User: Which surface of the cell shape determination protein CcmA, from Spirochaetota, does this 77-residue minibinder cover?

Target sequence, possibly a single domain: MVNSIVGESTTLRGDFEIDGVLRIDGHFQGSIKGKSEVIIGEKAQASLDLEANDIIIGGKVEGKIKVRGKVRMLPSGHLRGEVIAGKIIIEPGAFFSGQCKMWSE

Starting binder: GSETVTTKLEFNLPSEDDKPETFTIYIEDKDGNELLELEVKVEPGKPVNLPINLVRDEDDELHVKVEEDGEVYYFNQ

This is the structural model for those sequences.
Amino acid sequence: MVNSIVGESTTLRGDFEIDGVLRIDGHFQGSIKGKSEVIIGEKAQASLDLEANDIIIGGKVEGKIKVRGKVRMLPSGHLRGEVIAGKIIIEPGAFFSGQCKMWSE
Amino acid sequence: GSETVTTKLEFNLPSEDDKPETFTIYIEDKDGNELLELEVKVEPGKPVNLPINLVRDEDDELHVKVEEDGEVYYFNQ
């Protein structure tokens, strides 16, 4: 269930705290403190510092991603920056460039 | 012909204070079936480039092709 959506024609800038599932299909710049899952759609472009439980990346992301669970990169996903995650799942076709760390504790 | 889906993974460590890291990445299809599990070691100042291709050969068998620093590795499902 998706609780919040940034639409394809929307550009949003700011720092947000989100309790539910957030889907970004448009342009976003800023920070997100999420308690659940964040989904970056195929046409999204996001420049952000993100904390969440999980993230699914289908669009273009740059910045810092810190998730307690899984990062899942879809074939159209393109990520540059830093990732800290519990598990990293790549679907063939994805692009990642940057630093990666696993939660060890 | 052949079908190829290319994945490019470029890993580096943050600035000079970081220690070498080893981490596991999982390659899955869209249905969540595991295709490959890779352990990656990254050292400061030595970025790792992992071109990962999903390739169907002449016998219609699916392979995961991994290229690391000019080396090419093939993994069968």
């Amino acid at each position: 269930m998706v609780n919040s959506i940034v639409g394809e024609s929307t550009t949003l800038r700011g720092d947000f705290e989100i309790d539910g599932v957030l889907r970004i299909d448009g342009h976003f710049q800023g920070s997100i403190k999420g308690k659940s899952e964040v989904i970056i759609g195929e046409k999204a472009q996001a420049s952000l510092d993100l904390e969440a439980n999980d993230i699914i990346i289908g669009g273009k992301v740059e910045g810092k991603i810190k998730v307690r669970g899984k990062v899942r990169m879809l074939p159209s996903g393109h990520l540059r920056g830093e990732v800290i995650a519990g598990k990293i799942i790549i679907e063939p076709g994805a692009f990642f460039s940057g630093q990666c760390k696993m939660w060890s504790e | 012909g052949s079908e190829t889906v290319t994945t490019k993974l470029e890993f580096n460590l943050p600035s000079e204070d970081d220690k070498p890291e080893t981490f596991t990445i999982y390659i899955e299809d869209k249905d969540g079936n595991e295709l490959l599990e890779l352990e990656v070691k990254v050292e400061p100042g030595k970025p790792v480039n992992l071109p990962i291709n999903l390739v169907r050969d002449e016998d219609d068998e699916l392979h995961v092709k991994v290229e690391e620093d000019g080396e090419v590795y093939y993994f069968n499902q």

Reply: It covers two strands near the target's C-terminus and the loop between them, roughly K87 to M102, plus nearby R72. The binder's first strand pairs with the target's A94 to G98, and its second with I88 and I90. All structures and binding outcomes here are computational estimates, and none has been measured.

Mutations are always in the binder, while residues numbered 72 or higher here belong to the target. Each step is compared with the current lead, the best design so far, and is kept only if it outperforms it.

User: What does E21P do?

Reply: It underperforms in silico. E21, on the binder's second strand, only grazes the target's K101, and the proline variant cannot be placed reliably. Proline lacks a backbone NH, so it may disturb the strand.

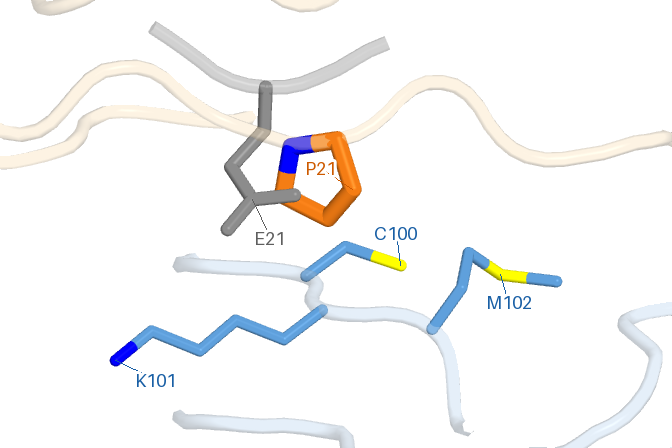
E21P beside target C100, K101 and M102, with the old side chain gray, the new one orange and target residues blue. In every panel, a dashed line is a polar contact in that particular model; some don't hold up in repeat predictions, and the text doesn't count them.

User: And N12K, on the first strand?

Reply: This mutation outperforms the start in silico and becomes the current lead. K12 keeps asparagine's backbone hydrogen bonding to the target's G98, extends it to C100 and rests against Q99. The binder's P14 also reaches K101, and E21 bonds to the M102 backbone. Lysine suits strands better than asparagine, which may help lengthen the pairing.

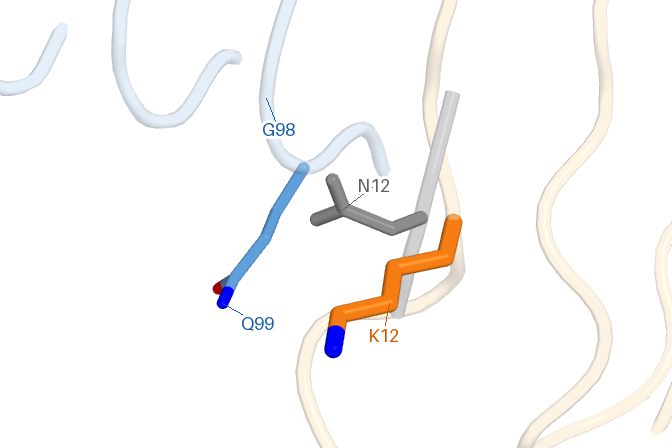
N12K with target G98 and Q99.

User: What about T7Y, K8I, P14S and D29K together?

Reply: They underperform badly in silico, leaving no dependable placement. In the current lead, T7 bonds to the target's G93 backbone, K8 pairs with A94 and F96, P14 touches E82, Q99 and K101, and D29's backbone bonds to R72. No single mutation can be blamed.

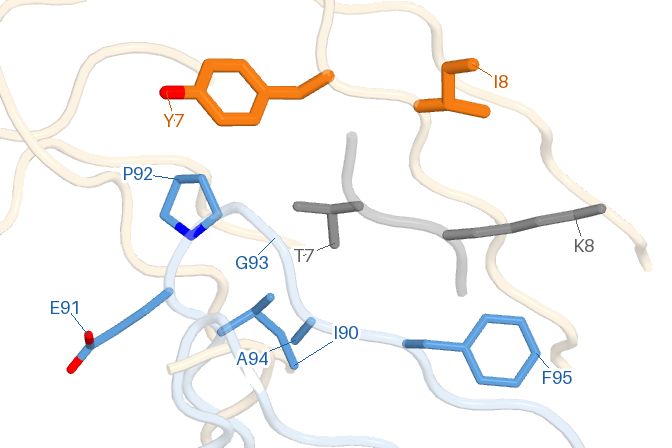
T7Y and K8I laid onto the earlier pose, near target P92 to F95.

User: Suppose the step combines L9F, E10Q, D18N and G32P?

Reply: In silico that underperforms by a wide margin, and its binding geometry is uncertain. L9 ordinarily lies against the target's I90, E10 pairs with F96 and G98, D18 forms a salt bridge with K101, and G32 skims R72. Crowding at I90 or the lost charge pair could contribute, but neither is isolated.

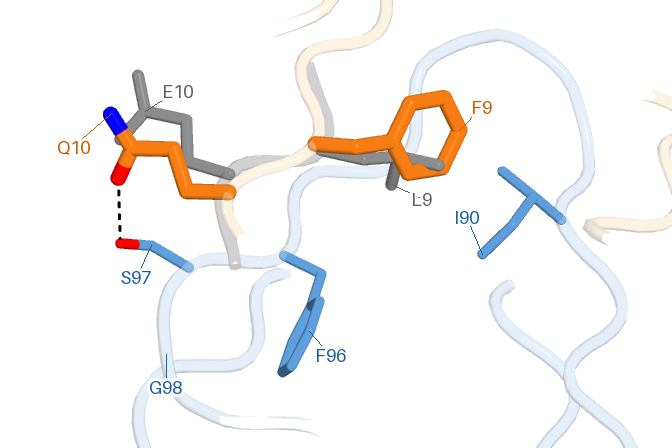
E10Q and L9F with target I90 and F96 to G98.

User: How does E21W fare?

Reply: Tryptophan underperforms in silico. It leans on the target's K101 but gives up glutamate's hydrogen bond to the M102 backbone. The binder also loses the K12 pairing with C100 and the P14 and D18 contacts with K101, suggesting that the bulky ring unsettles this end of the interface.

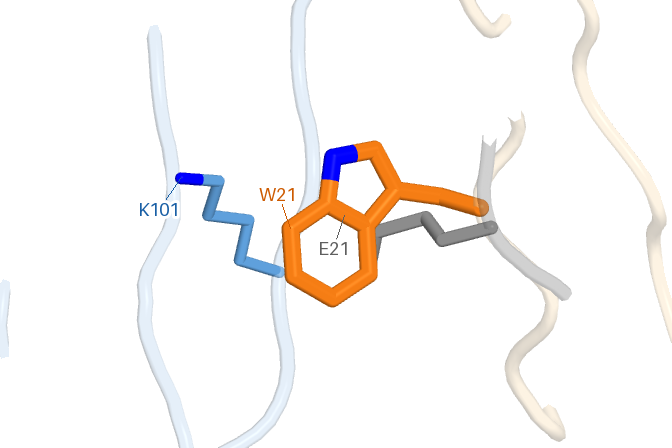
E21W near target K101, with the old binder laid onto the new pose.

User: What happens with K30A?

Reply: It ties with the current lead in silico and is not kept. Either residue in this binder loop only brushes the target's E91, so the positive charge seems to add little.

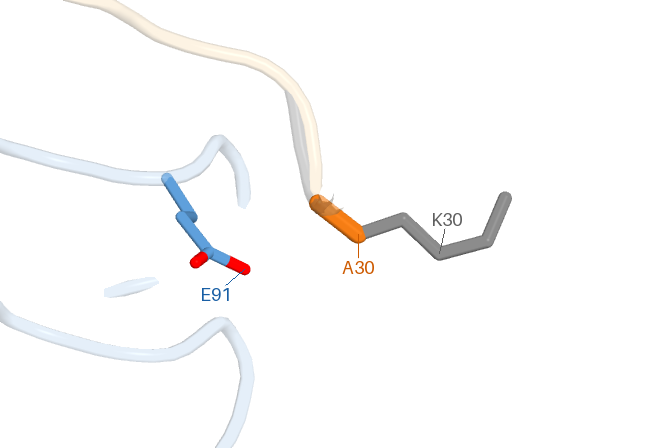
K30A with target E91.

User: And K8Q, L9I, D29G and K30Q at once?

Reply: The combination severely underperforms in silico, with no trustworthy docked arrangement. It alters first-strand residues that meet the target's I90 and A94 to F96, along with the loop beside R72 and E91. A reshaped side chain at 9 or a looser loop might matter, but their effects cannot be separated.

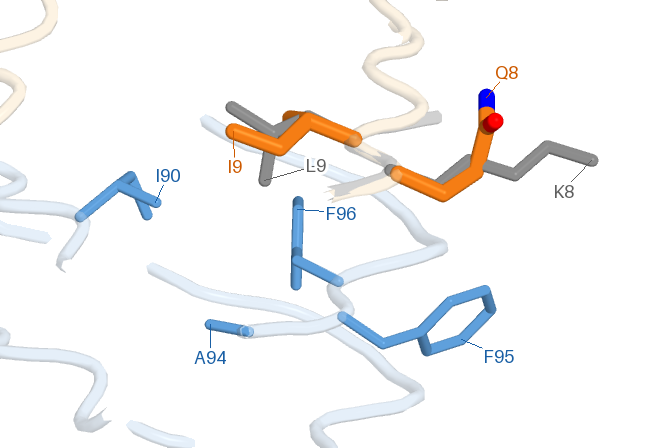
K8Q and L9I with target I90 and A94 to F96.

User: What comes of I27K?

Reply: Lysine heavily underperforms in silico. I27, on the second strand, nestles against the target's I90 and P92, whereas the variant has no well-defined position. Putting a charge against these nonpolar residues is probably costly.

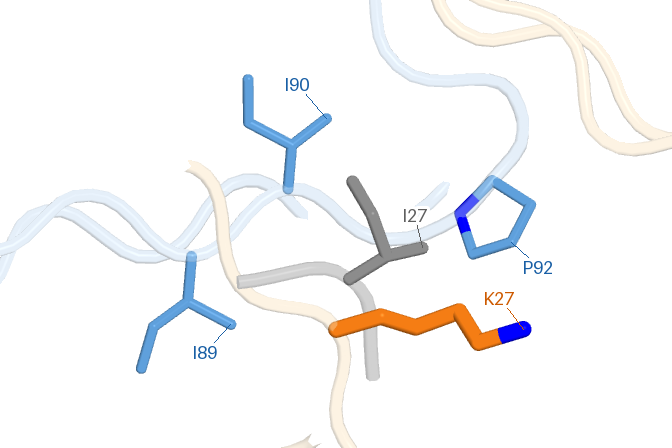
I27K with target I89, I90 and P92.

User: How about E21Q?

Reply: Glutamine outperforms glutamate in silico and joins the current lead. It preserves the hydrogen bond to the target's M102 backbone and also lies against that residue. The binder's D18 gains close contact with K101, while K12 leaves Q99. A neutral, flexible amide may fit here without the disruption suspected for proline and tryptophan.

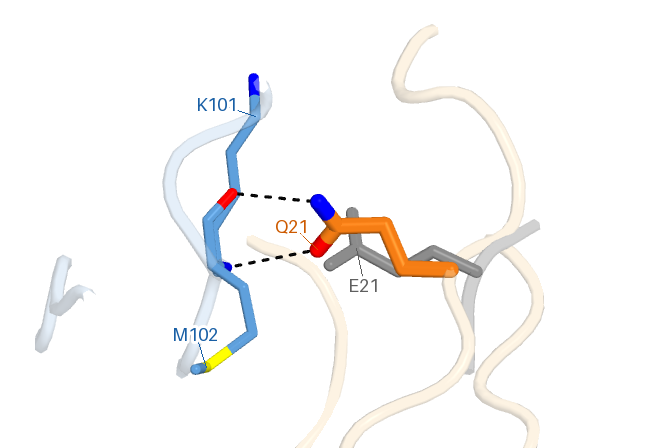
E21Q with target K101 and M102.

User: Does E10H change anything?

Reply: It performs about equally in silico, so E10 stays. Histidine loses the contact with the target's S97 but keeps the backbone pairing with F96 and G98, which probably matters more.

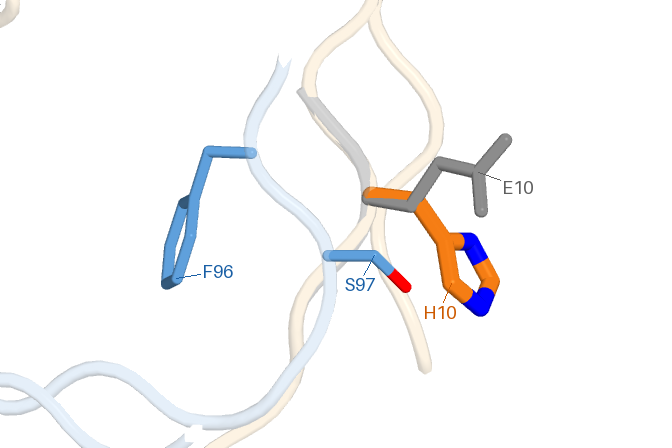
E10H with target F96 and S97.

User: What does E28P do on the second strand?

Reply: The variant underperforms in silico. E28 makes a salt bridge with the target's R72 and pairs with the I90 backbone. Proline, having neither charge nor backbone NH, merely touches I89 and E91. The binder's I25 gains contact with I90, but I27 loses it, D29 lets go of R72 and L35 leaves P92.

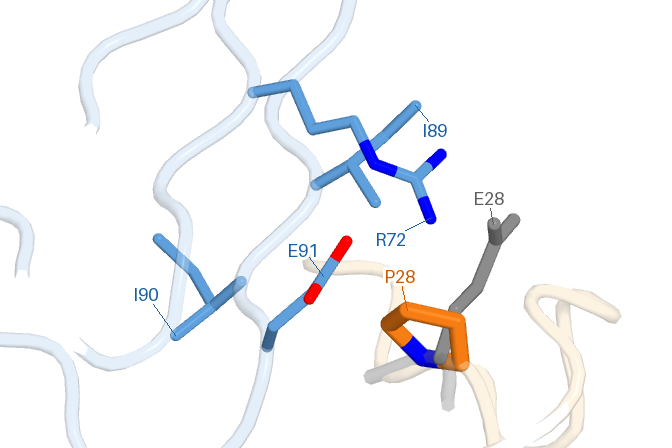
E28P with target R72 and I89 to E91.

User: What if K8S, L9F, E10N and Y26K come together?

Reply: They greatly underperform in silico, and no convincing complex emerges. Both paired strands change, including Y26, which bonds to the target's I88 and I90 backbone and covers K87 and I89. Weaker strand formation or poorer nonpolar contact is plausible, though no mutation is singled out.

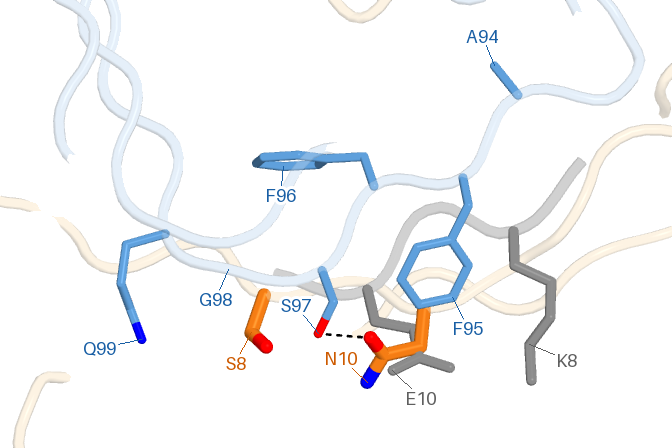
E10N and K8S with target A94 to Q99.

User: And L9E alone?

Reply: In silico it underperforms sharply, without a reliable binding mode. Leucine meets the target's I90, and a carboxylate would probably shed water there with no compensating partner.

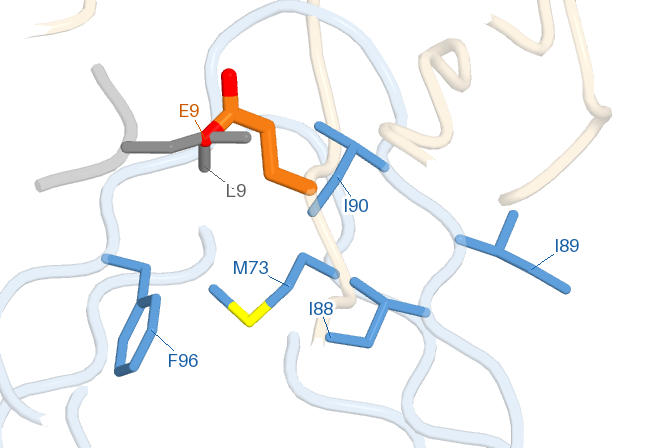
L9E laid onto the earlier pose, among target M73, I88 to I90 and F96.

User: What about I27M?

Reply: Methionine matches the current lead in silico and is not adopted. It retains the contacts with the target's I90 and P92. Given the lysine result, nonpolar character seems more important here than exact shape.

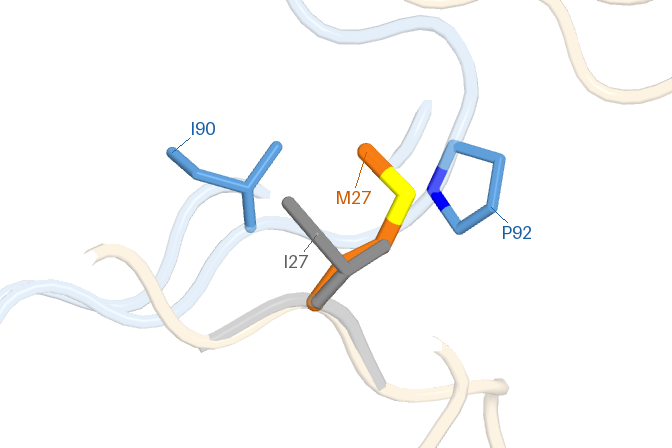
I27M with target I90 and P92.

User: How do K8Q, E10H, F23I and L54V do together?

Reply: The set outperforms the current lead in silico, and all four carry forward. Q8 and H10 preserve the backbone pairing, though H10 loses the target's S97. I23 still meets C100 and M102 but leaves K101, which the binder's Q21 now touches. V54, like leucine, rests on P92. E10H alone was neutral, and the source of the gain is unresolved.

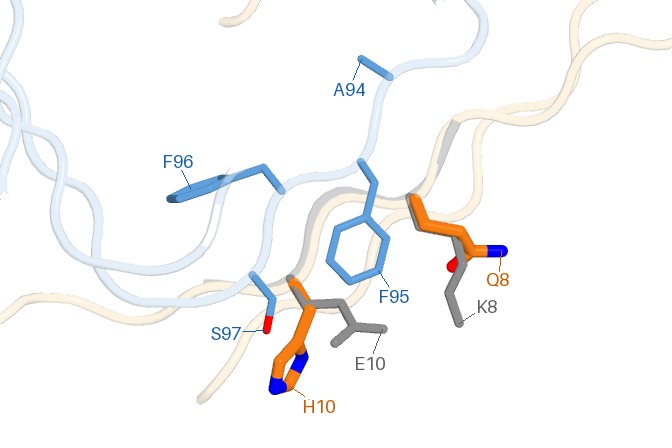
E10H and K8Q with target A94 to S97.

User: What is the effect of P14E?

Reply: It underperforms drastically in silico, and its placement is unresolved. This binder loop proline sits against the target's E82, Q99 and K101. Glutamate may loosen the loop or be repelled by E82.

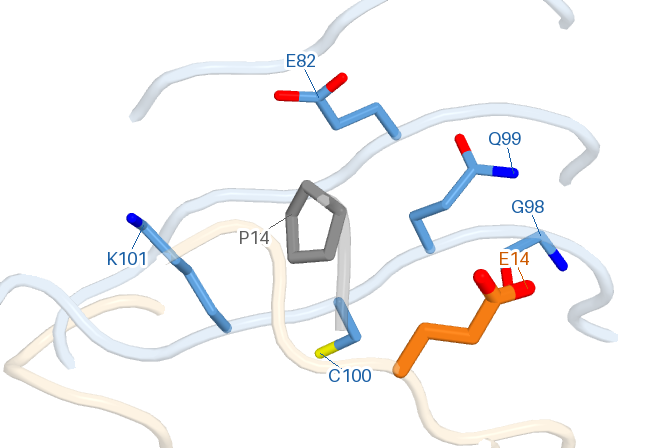
P14E laid onto the earlier pose, near target E82, Q99 and K101.

User: And P51K, on the fourth strand?

Reply: It outperforms in silico and enters the current lead. Neither residue touches the target consistently. Elsewhere, the binder's H10 gains contact with F95 and T7 loses A94. Removing proline may regularize the strand, but the contacts do not settle the cause.

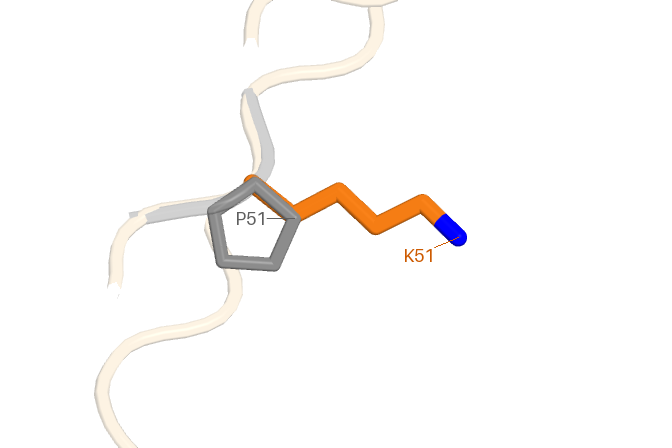
P51K, with no target residue close enough to draw.

User: What does V5T do?

Reply: The two are level in silico, so valine remains. Similarly shaped threonine still touches the target's P92, suggesting that this first-strand position tolerates a hydroxyl.

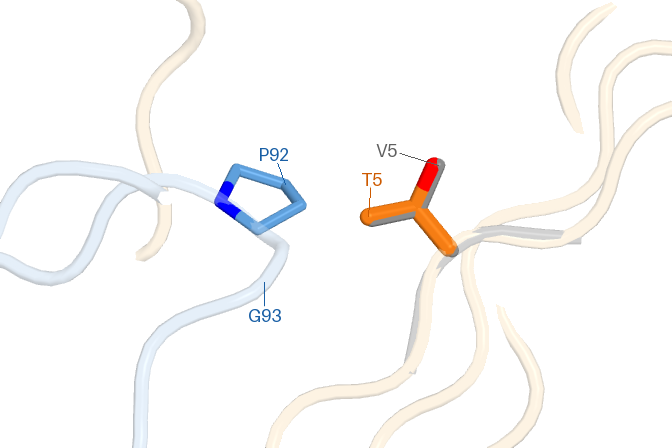
V5T with target P92 and G93.

User: How does V64I, on the fifth strand, compare?

Reply: Isoleucine outperforms valine in silico and is kept. Neither has a persistent contact with the target, so the interface offers no explanation. The extra carbon might fill the binder's own core.

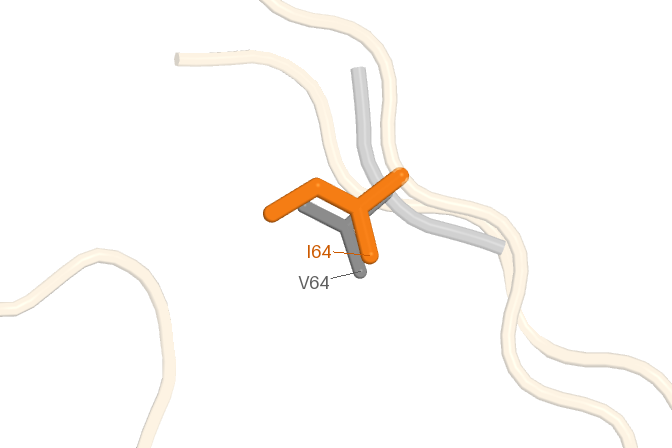
V64I, with no target residue near enough to show.

User: Which design is best overall?

Reply: The one carrying K8Q, E10H, N12K, E21Q, F23I, P51K, L54V and V64I. It far outperforms the start in silico, with a confidently predicted interface.

Final binder: GSETVTTQLHFKLPSEDDKPQTITIYIEDKDGNELLELEVKVEPGKPVNLKINVVRDEDDELHIKVEEDGEVYYFNQ

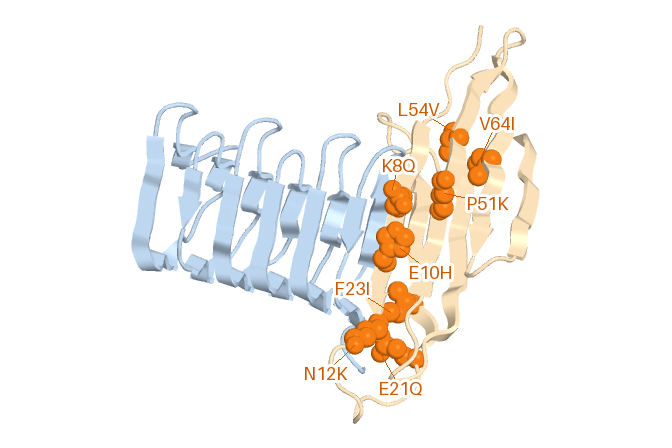
The final complex, with the target pale blue, the binder pale orange and side chains that differ from the start as orange spheres.

User: So what does this target want from a binder?

Reply: The predictions favor backbone pairing along two edges: binder positions 8, 10 and 12 with the target's A94 to C100, and 26 and 28 with I88 and I90. Side chains can vary at 8, 10 and 12, where the best design has glutamine, histidine and lysine.

They also favor nonpolar side chains between those edges, with leucine at 9 against I90 and isoleucine or methionine at 27 against I90 and P92. F11 and I23 cover the target's F96, C100 and M102, and Y26 covers K87 and I89, though these positions were never varied alone. Around the rim, the preferred design has proline at 14, glutamine at 21 beside M102, and acidic D18 and E28 facing the target's K101 and R72.

The predictions argue against lysine at 27, glutamate at 9 or 14, proline at 21 or 28, and tryptophan at 21. Away from the interface they favor lysine at 51 and isoleucine at 64, perhaps because these support the binder's own fold.